# Side-chain swaps in a nanobody against a Nocardia oxidoreductase

The target was a nitroreductase family deazaflavin-dependent oxidoreductase from Nocardia: MRAYRWSKGRVGGRLVGCPDARILLLDHVGAKSGVRRTSPLVYIEDGDMVAVAASKAGQPNHPAWFHNLTARPDTTIQLGPETRPVRARVASDAERERLWPKLVAVFPDFEFYQQQAGDRTIPVVILDRR

The starting nanobody, and first template, was: QVQLVESGGGLVQAGGSLRLSCAASGRTSSLNAMGWFRQAPGKEREFVAAINLVSGSTYYADSVKGRFTISRDNAKNTVYLQMNSLKPEDTAVYYCAATESDFFPVDLDDFIDYWGQGTQVTVSS

This is the structural model for those sequences.
């Protein structure tokens, strides 16, 4: 068993080179396969909001977890020791304008990913507590 | 499906240098970061160095900073670890690792997507 899945990376855990970056674990289910998956993502908090980027490191298509959450928006995240039920939604343009700079501030590579993505605007996904 | 093949390990005297290579093949366009871990006998596997394949950003464990350099060949799916000023405590099996995640998961090695078979580095005094 992986008792230390966040063993040394507590909430906001250690990301080498990005001390302000914190990682959550996102559960999602393959829209076609039905297979359960867990993806580690950089996140920010803004008030009660938790936000992540569907960056796929600037690849031309959205990550699989983004499509999976579109099909099944109710899921679970792990924030350090906490397991939290959430409902995913895509940030509005106004929300993205506010949240994207905060994501870049904690993980500057997101700006390079947006440049690499070209015409694809990397979505910001908000994970509302439910 | 990505396969990682390490090369360049061997025996070297303390103070010497060695260069490890890791060649990735298969669906390598899905890879966003590559790096190296090492494991000495009787010790836990530990992070050594990583490179973000999109931004070019590099990261090092404190124990190797200033001595090791990670780099990549832009035209090839190959990452290198140049190891200078080698010490006996650098003796370990060195594993290439790669991820499709946005970052190289140092403390979350269960989320490394692909591992190489490892290459032995032995530094004699």
């Amino acid at each position: 068993m992986r008792a230390y899945r966040w063993s040394k990376g507590r909430v906001g855990g250690r990301l080498v080179g990005c001390p302000d970056a914190r990682i959550l674990l996102l559960d999602h289910v393959g829209a076609k396969s039905g297979v359960r998956r867990t993806s580690p993502l950089v996140y920010i908090e803004d008030g009660d909001m938790v936000a992540v980027a569907a960056s796929k490191a600037g690849q031309p298509n959205h990550p699989a977890w983004f499509h999976n959450l579109t099909a099944r928006p109710d899921t679970t995240i792990q924030l350090g020791p906490e397991t939290r039920p959430v409902r995913a939604r895509v940030a509005s343009d106004a929300e993205r304008e506010r949240l994207w700079p905060k994501l870049v501030a904690v993980f500057p590579d997101f700006e390079f990913y947006q440049q690499q993505a070209g015409d694809r605007t990397i979505p910001v996904v908000i994970l509302d507590r439910r | 499906q990505v396969q990682l093949v390490e090369s360049g390990g061997g025996l070297v005297q303390a103070g010497g240098s060695l260069r490890l290579s890791c060649a990735a093949s298969g669906r390598t366009s899905s890879l966003n970061a590559m790096g190296w871990f090492r494991q000495a006998p009787g010790k836990e596997r530990e992070f050594v160095a990583a490179i973000n394949l999109v931004s070019g950003s590099t990261y090092y464990a404190d124990s190797v900073k200033g001595r090791f350099t990670i780099s990549r060949d832009n035209a090839k799916n190959t990452v290198y670890l140049q190891m200078n000023s080698l010490k006996p405590e650098d003796t370990a099996v060195y594993y290439c690792a790669a991820t499709e995640s946005d970052f190289f998961p140092v403390d979350l090695d269960d989320f490394i997507d692909y591992w190489g078979q490892g290459t032995q580095v032995t530094v004699s005094s």

The site combined a hydrophobic patch (target L15, I23, P40, L41, V42 and F107) with a more polar region around target S55, Q59, D109 and Y113. The binder's CDR3 reached both, while CDR1 met target Q59 and CDR2 lay along the helix carrying target D109 and Y113. Numbering is sequential along each chain, with no antibody scheme.

All structures and interface effects described here were computed, not measured.

## Trial 1: Y59F and F103Y

Binder Y59 in CDR2 rested on target V16 and G17 and hydrogen-bonded to target D109, while F103 in CDR3 covered the hydrophobic patch. Swapping both was expected to hurt, so the template stayed.

F59 kept its packing but lost the bond. Y103 bonded to the target's V42 backbone and reached F110, but left I23 and P40. The new bond probably did not repay those losses.

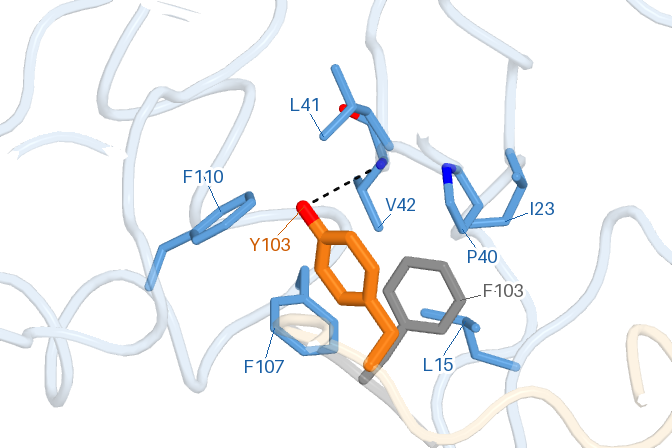
F103Y, with the old side chain gray, the new one orange, and target residues including I23, P40 and V42 blue. Only one of the repeated predictions is pictured each time, with dashes for its possible hydrogen bonds; the text goes by what most predictions agree on, which may be fewer bonds.

## Trial 2: N52R and F103Y

The same tyrosine swap on the hydrophobic patch came with a change at CDR2's N52, which hydrogen-bonded to target D109 and Y113. This pair was expected to hurt.

R52 traded those bonds for a salt bridge to target D109 and contact with target F107, and binder N32 and Y59 each lost a hydrogen bond. Y103 covered the whole patch and bonded to the target's V42 backbone. Arginine may have disrupted the polar network, or burying tyrosine's hydroxyl may have been costly.

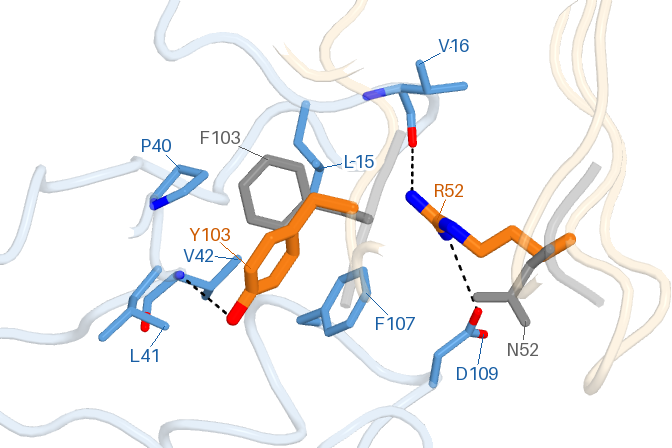
F103Y and N52R with target L15, V42, F107 and D109.

## Trial 3: S101L and D107W

In CDR3, S101 only grazed target P40, and D107 hardly reached target R14. Together the swaps were expected to help, and this design became the template.

L101 now sat against target P40, as did binder L108, while W107 lay on target V11 and G12. Larger hydrophobic side chains plausibly buried surface that the small polar ones had left open, though neither swap was tested alone.

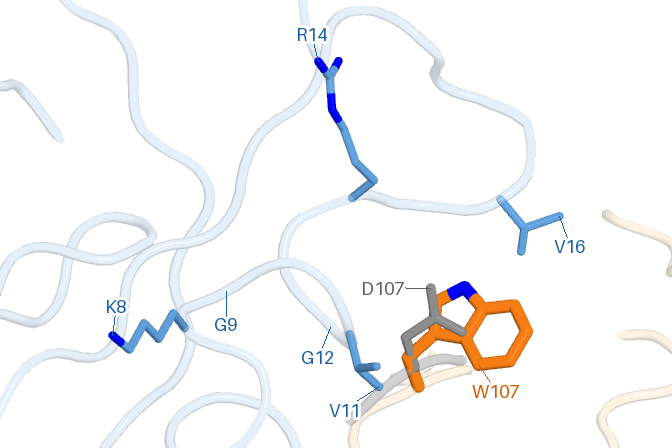
D107W with target V11, G12, R14 and V16.

## Trial 4: D102V and F111Y

CDR3's D102 hydrogen-bonded to the target's S55, A57 backbone and Y113, and binder F111 touched target M1, L25, T38 and P40. These swaps were expected to hurt badly and were dropped.

V102 packed against the target but kept only its backbone bond to Y113. Y111 lost target L25 and T38. Valine's side chain cannot accept hydrogen bonds, so it likely left the target's loop unsatisfied, with thinner packing at 111 perhaps adding to the cost.

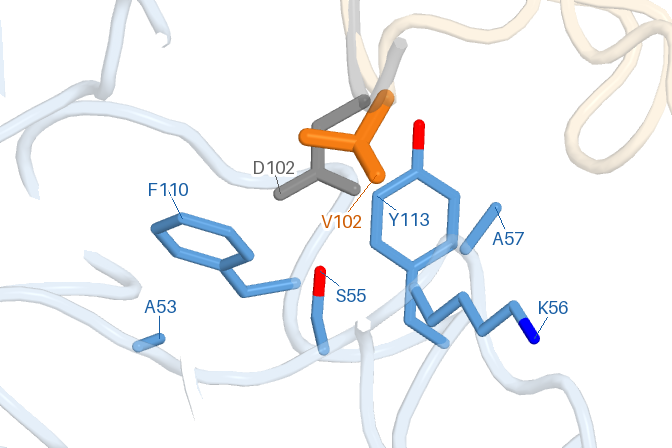
D102V with target S55, K56, A57 and Y113.

## Trial 5: S55W and F103L

The binder's S55, in CDR2, bonded to target D109 and touched target F112, while F103 spanned the hydrophobic patch. The combination was expected to hurt a great deal.

No reliable binding pose emerged, so contacts could not explain the result. Tryptophan may simply have been too bulky for a serine's place.

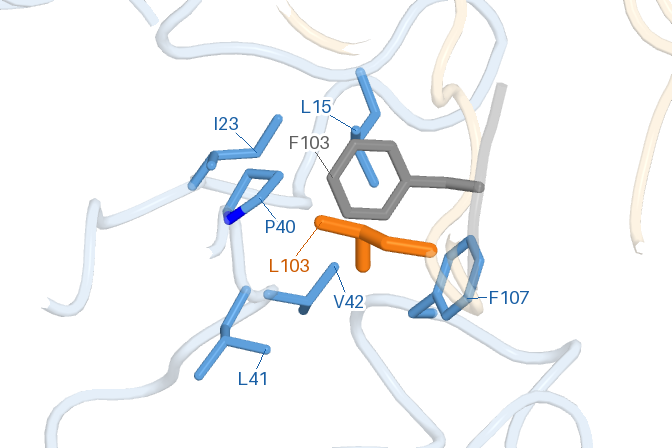
F103L with target L15, I23, P40, L41, V42 and F107.

## Trial 6: V106A and D110E

Within CDR3, V106 leaned on target V16, and D110 just brushed target M1 and R2. The two conservative swaps were expected to help and were carried into the template.

A106 still touched target V16, and E110 settled against target R2. Binder W107 shifted from target V11 and G12 to V16, and L108 left target P40. Glutamate's extra reach toward a positive residue may have mattered, but the contacts only partly explained the gain.

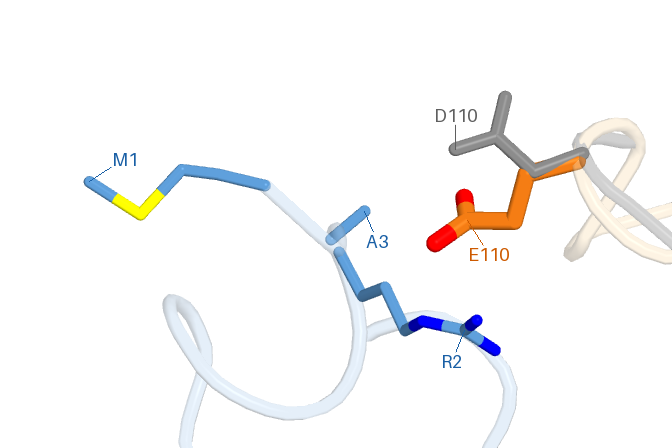
D110E with target M1, R2 and A3.

## Trial 7: N52Q and F103E

Binder N52 bridged target D109 and Y113, and F103 occupied the hydrophobic patch. Replacing them this way was expected to hurt severely.

The binder shifted its pose. E103 turned toward the target's S55 and K56 backbone, keeping only L41 of the patch. Q52 lost both bonds, and CDR1 lost its backbone bonds to target Q59. A carboxylate is costly to bury among hydrocarbons, which probably contributed to the rearrangement.

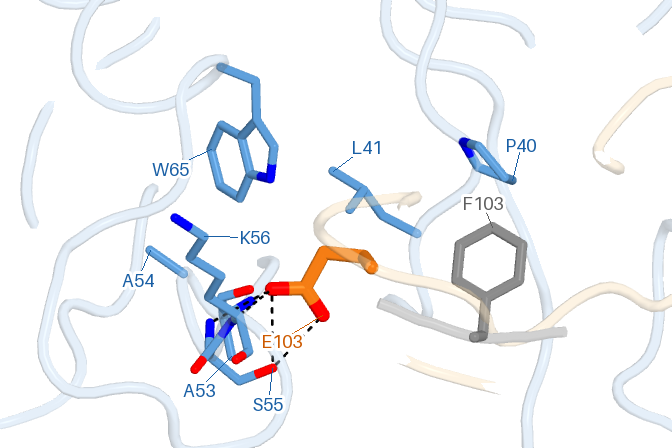
F103E, with the old binder laid onto the new pose, and target L41, S55, K56 and W65.

## Trial 8: W107N and E110D

Binder W107 lay on target V16, and E110 on target R2. The swaps were expected to make little difference, and the template stood.

N107 hydrogen-bonded to the target's R14 backbone, while D110 only skimmed the target's first residues. Either the new bond offset the lost packing, or neither contact mattered much.

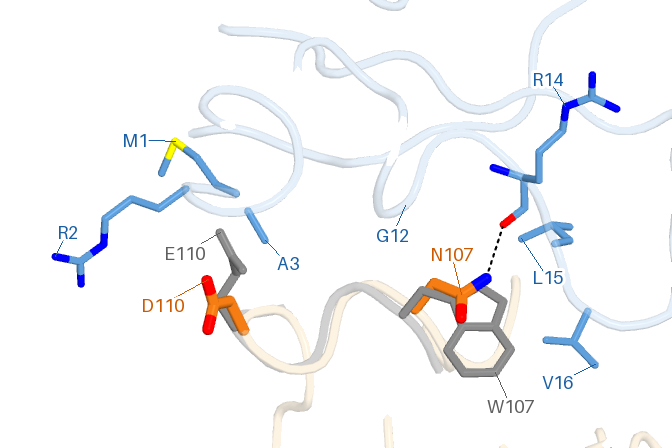
W107N and E110D with target R2, R14 and V16.

## Trial 9: S55A and F103L

This time the leucine swap on the hydrophobic patch came with alanine at binder S55, the partner of target D109 and F112. It was expected to hurt.

A55 touched both partners but could not keep the hydrogen bond. L103 reached only target L15 and I23, suggesting that leucine lacked the breadth of an aromatic ring. The larger penalty in trial 5 hinted that tryptophan suited position 55 less than alanine did, although the templates differed.

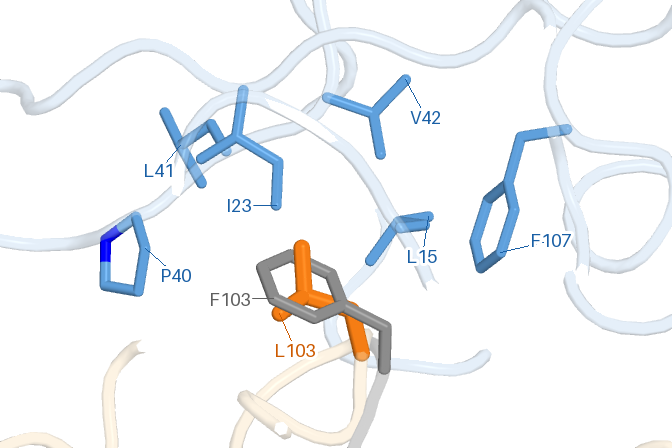
F103L with target residues including L15, I23, V42 and F107.

## Trial 10: N32W and L101T

CDR1's N32 touched target A57 and hydrogen-bonded to target Q59, while binder L101 covered target P40. This pair was expected to hurt substantially.

W32 lay across target K56, A57 and Q59 without the bond, and binder S30 lost its own bond to Q59. T101 made no lasting contact. Both the disturbed CDR1 and the lost proline packing were plausible causes.

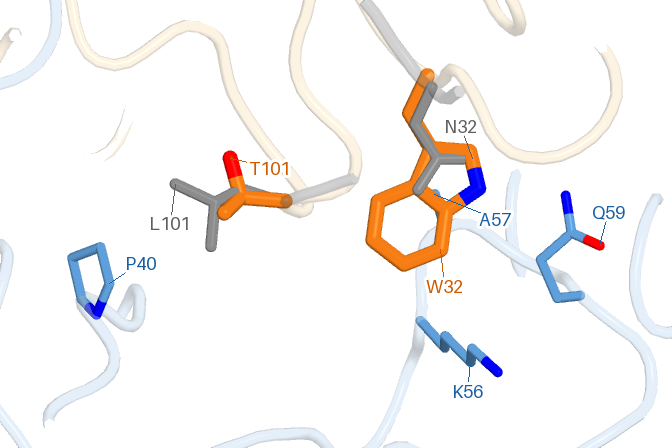
N32W and L101T with target P40, K56, A57 and Q59.

## Trial 11: W107Y and D109T

Binder W107 touched target V16, whereas the binder's own D109, also in CDR3, had no consistent partner. The swaps were expected neither to help nor to hurt, and were not kept.

Y107 retained the V16 contact and T109 stayed unengaged, so a smaller ring apparently sufficed.

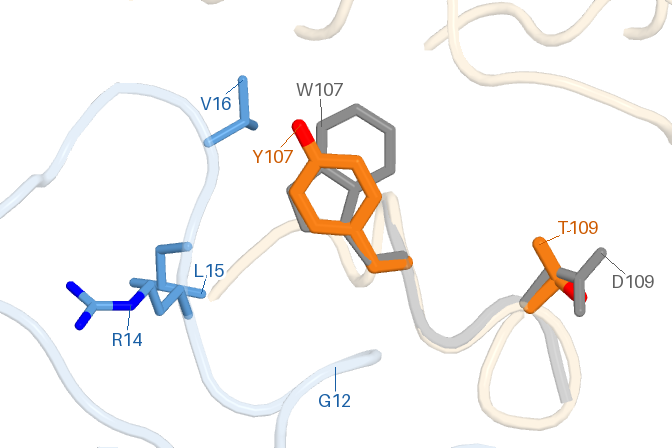
W107Y and D109T with target G12, R14, L15 and V16.

## Trial 12: S29F and S57R

CDR1's S29 bonded through its backbone to target Q59, and CDR2's S57 scarcely met target D109. No real change was expected from the swaps, so the template remained.

F29 kept the backbone bond, which needs no particular side chain. R57 formed a salt bridge with target D109, perhaps earning little because both charges had to shed water.

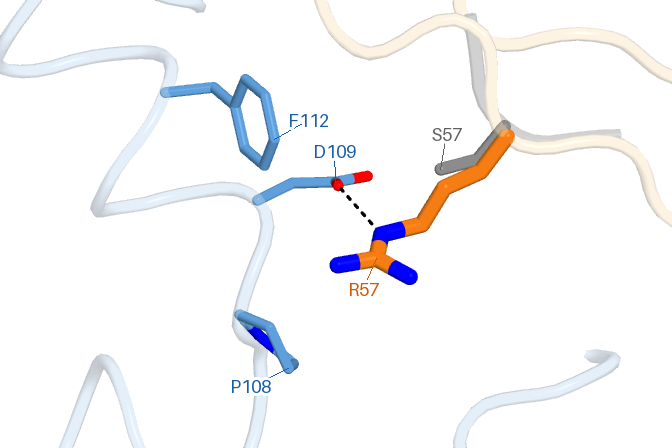
S57R with target P108, D109 and F112.

## Trial 13: S29F and W107N

Two earlier swaps were combined, at binder S29 (bonded to target Q59) and W107 (resting on target V16). The expected effect was about neutral, and neither was retained.

F29 preserved its bond, N107 only brushed the target, and binder E110 gained a bond to the target's R2 backbone. Tryptophan at 107 seemed dispensable in this template.

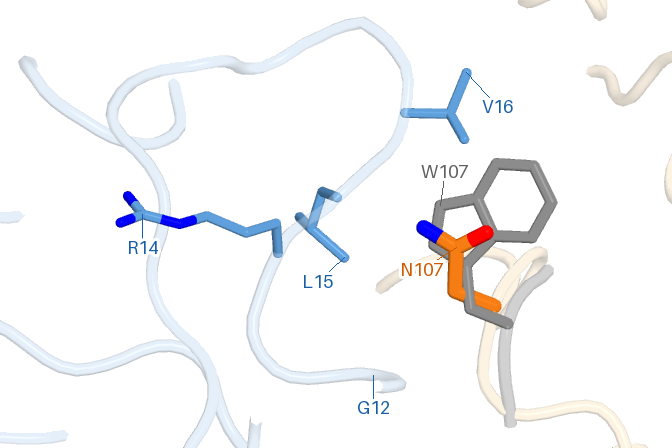
W107N with target G12, R14, L15 and V16.

## Trial 14: D102N and E110R

Binder D102 bonded to target S55, Y113 and the K56 and A57 backbones, while E110 lay against target R2. Removing both acids was expected to hurt greatly.

N102 kept all those bonds except the one to K56. R110 left target R2, possibly repelled by its charge. A new salt bridge between binder E44 and target K8 did not compensate. The target's loop may prefer a charged acceptor at 102, but the two effects could not be separated.

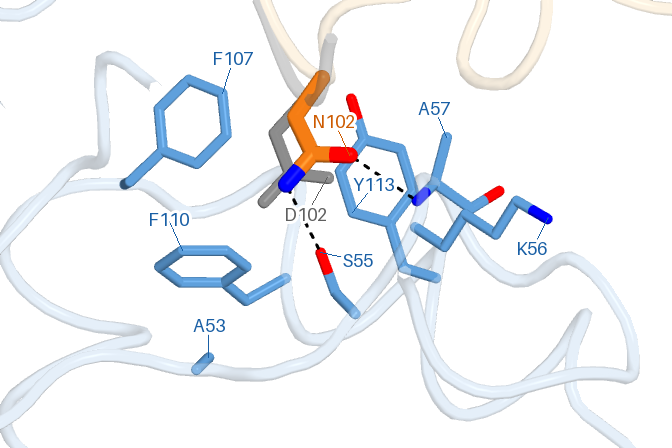
D102N with target S55, K56, A57 and Y113.

## Trial 15: L101M and L108I

In CDR3, L101 sat on target P40 and L108 on target Y4 and G12. These swaps were expected to hurt by a wide margin.

M101 kept its contact, and I108 added target A3 and V11. Binder E110 gained a bond to the target's R2 backbone, while S30 lost its bond to target Q59. The contacts did not explain so large a penalty.

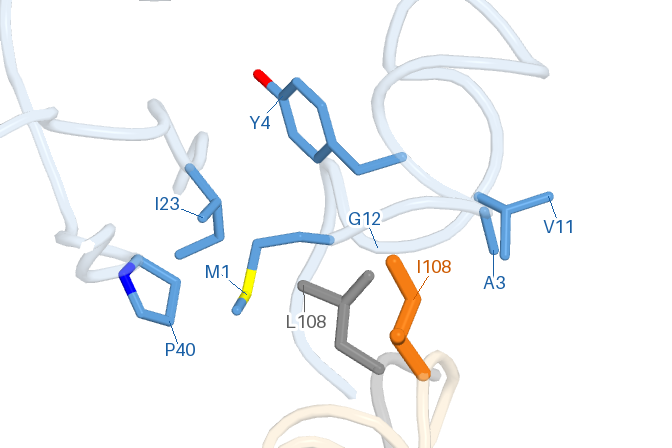
L108I with target A3, Y4, V11 and G12.

## What the predictions favored

The best design came from trial 6 and carried S101L, V106A, D107W and D110E, which together were expected to help greatly over the start. Its interface was predicted with confidence, and its sequence was: QVQLVESGGGLVQAGGSLRLSCAASGRTSSLNAMGWFRQAPGKEREFVAAINLVSGSTYYADSVKGRFTISRDNAKNTVYLQMNSLKPEDTAVYYCAATELDFFPAWLDEFIDYWGQGTQVTVSS

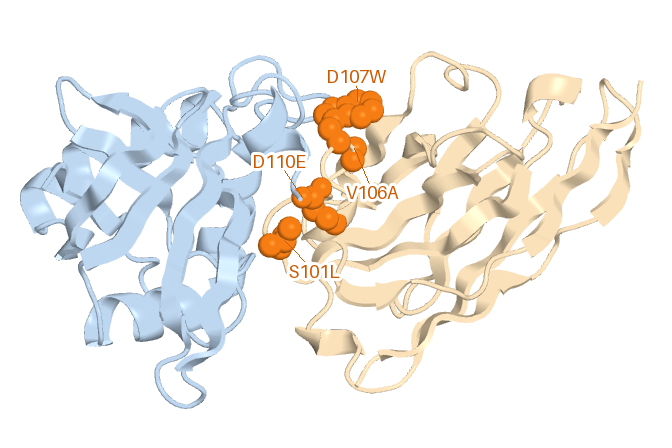
The final complex, with the target pale blue, the binder pale orange and side chains that differ from the start as orange spheres.

Because the swaps came in pairs, preferences at single positions remained inferences. The predictions favored a CDR3 with phenylalanine at 103 across the hydrophobic patch and aspartate at 102 against the target's S55 to A57 loop. Leucines at 101 and 108 and phenylalanine at 111 supplied the surrounding packing. Small polar side chains at binder 32, 52 and 55 suited target Q59, Y113 and D109.

At the edges, alanine sufficed at binder 106, either acid served at 110, and positions 29, 57, 107 and 109 tolerated change. The predictions disfavored designs that made 103 smaller or more polar, removed the charge at 102, put a positive charge at 110, replaced the leucines at 101 and 108, or crowded bulky side chains into 32, 52 or 55.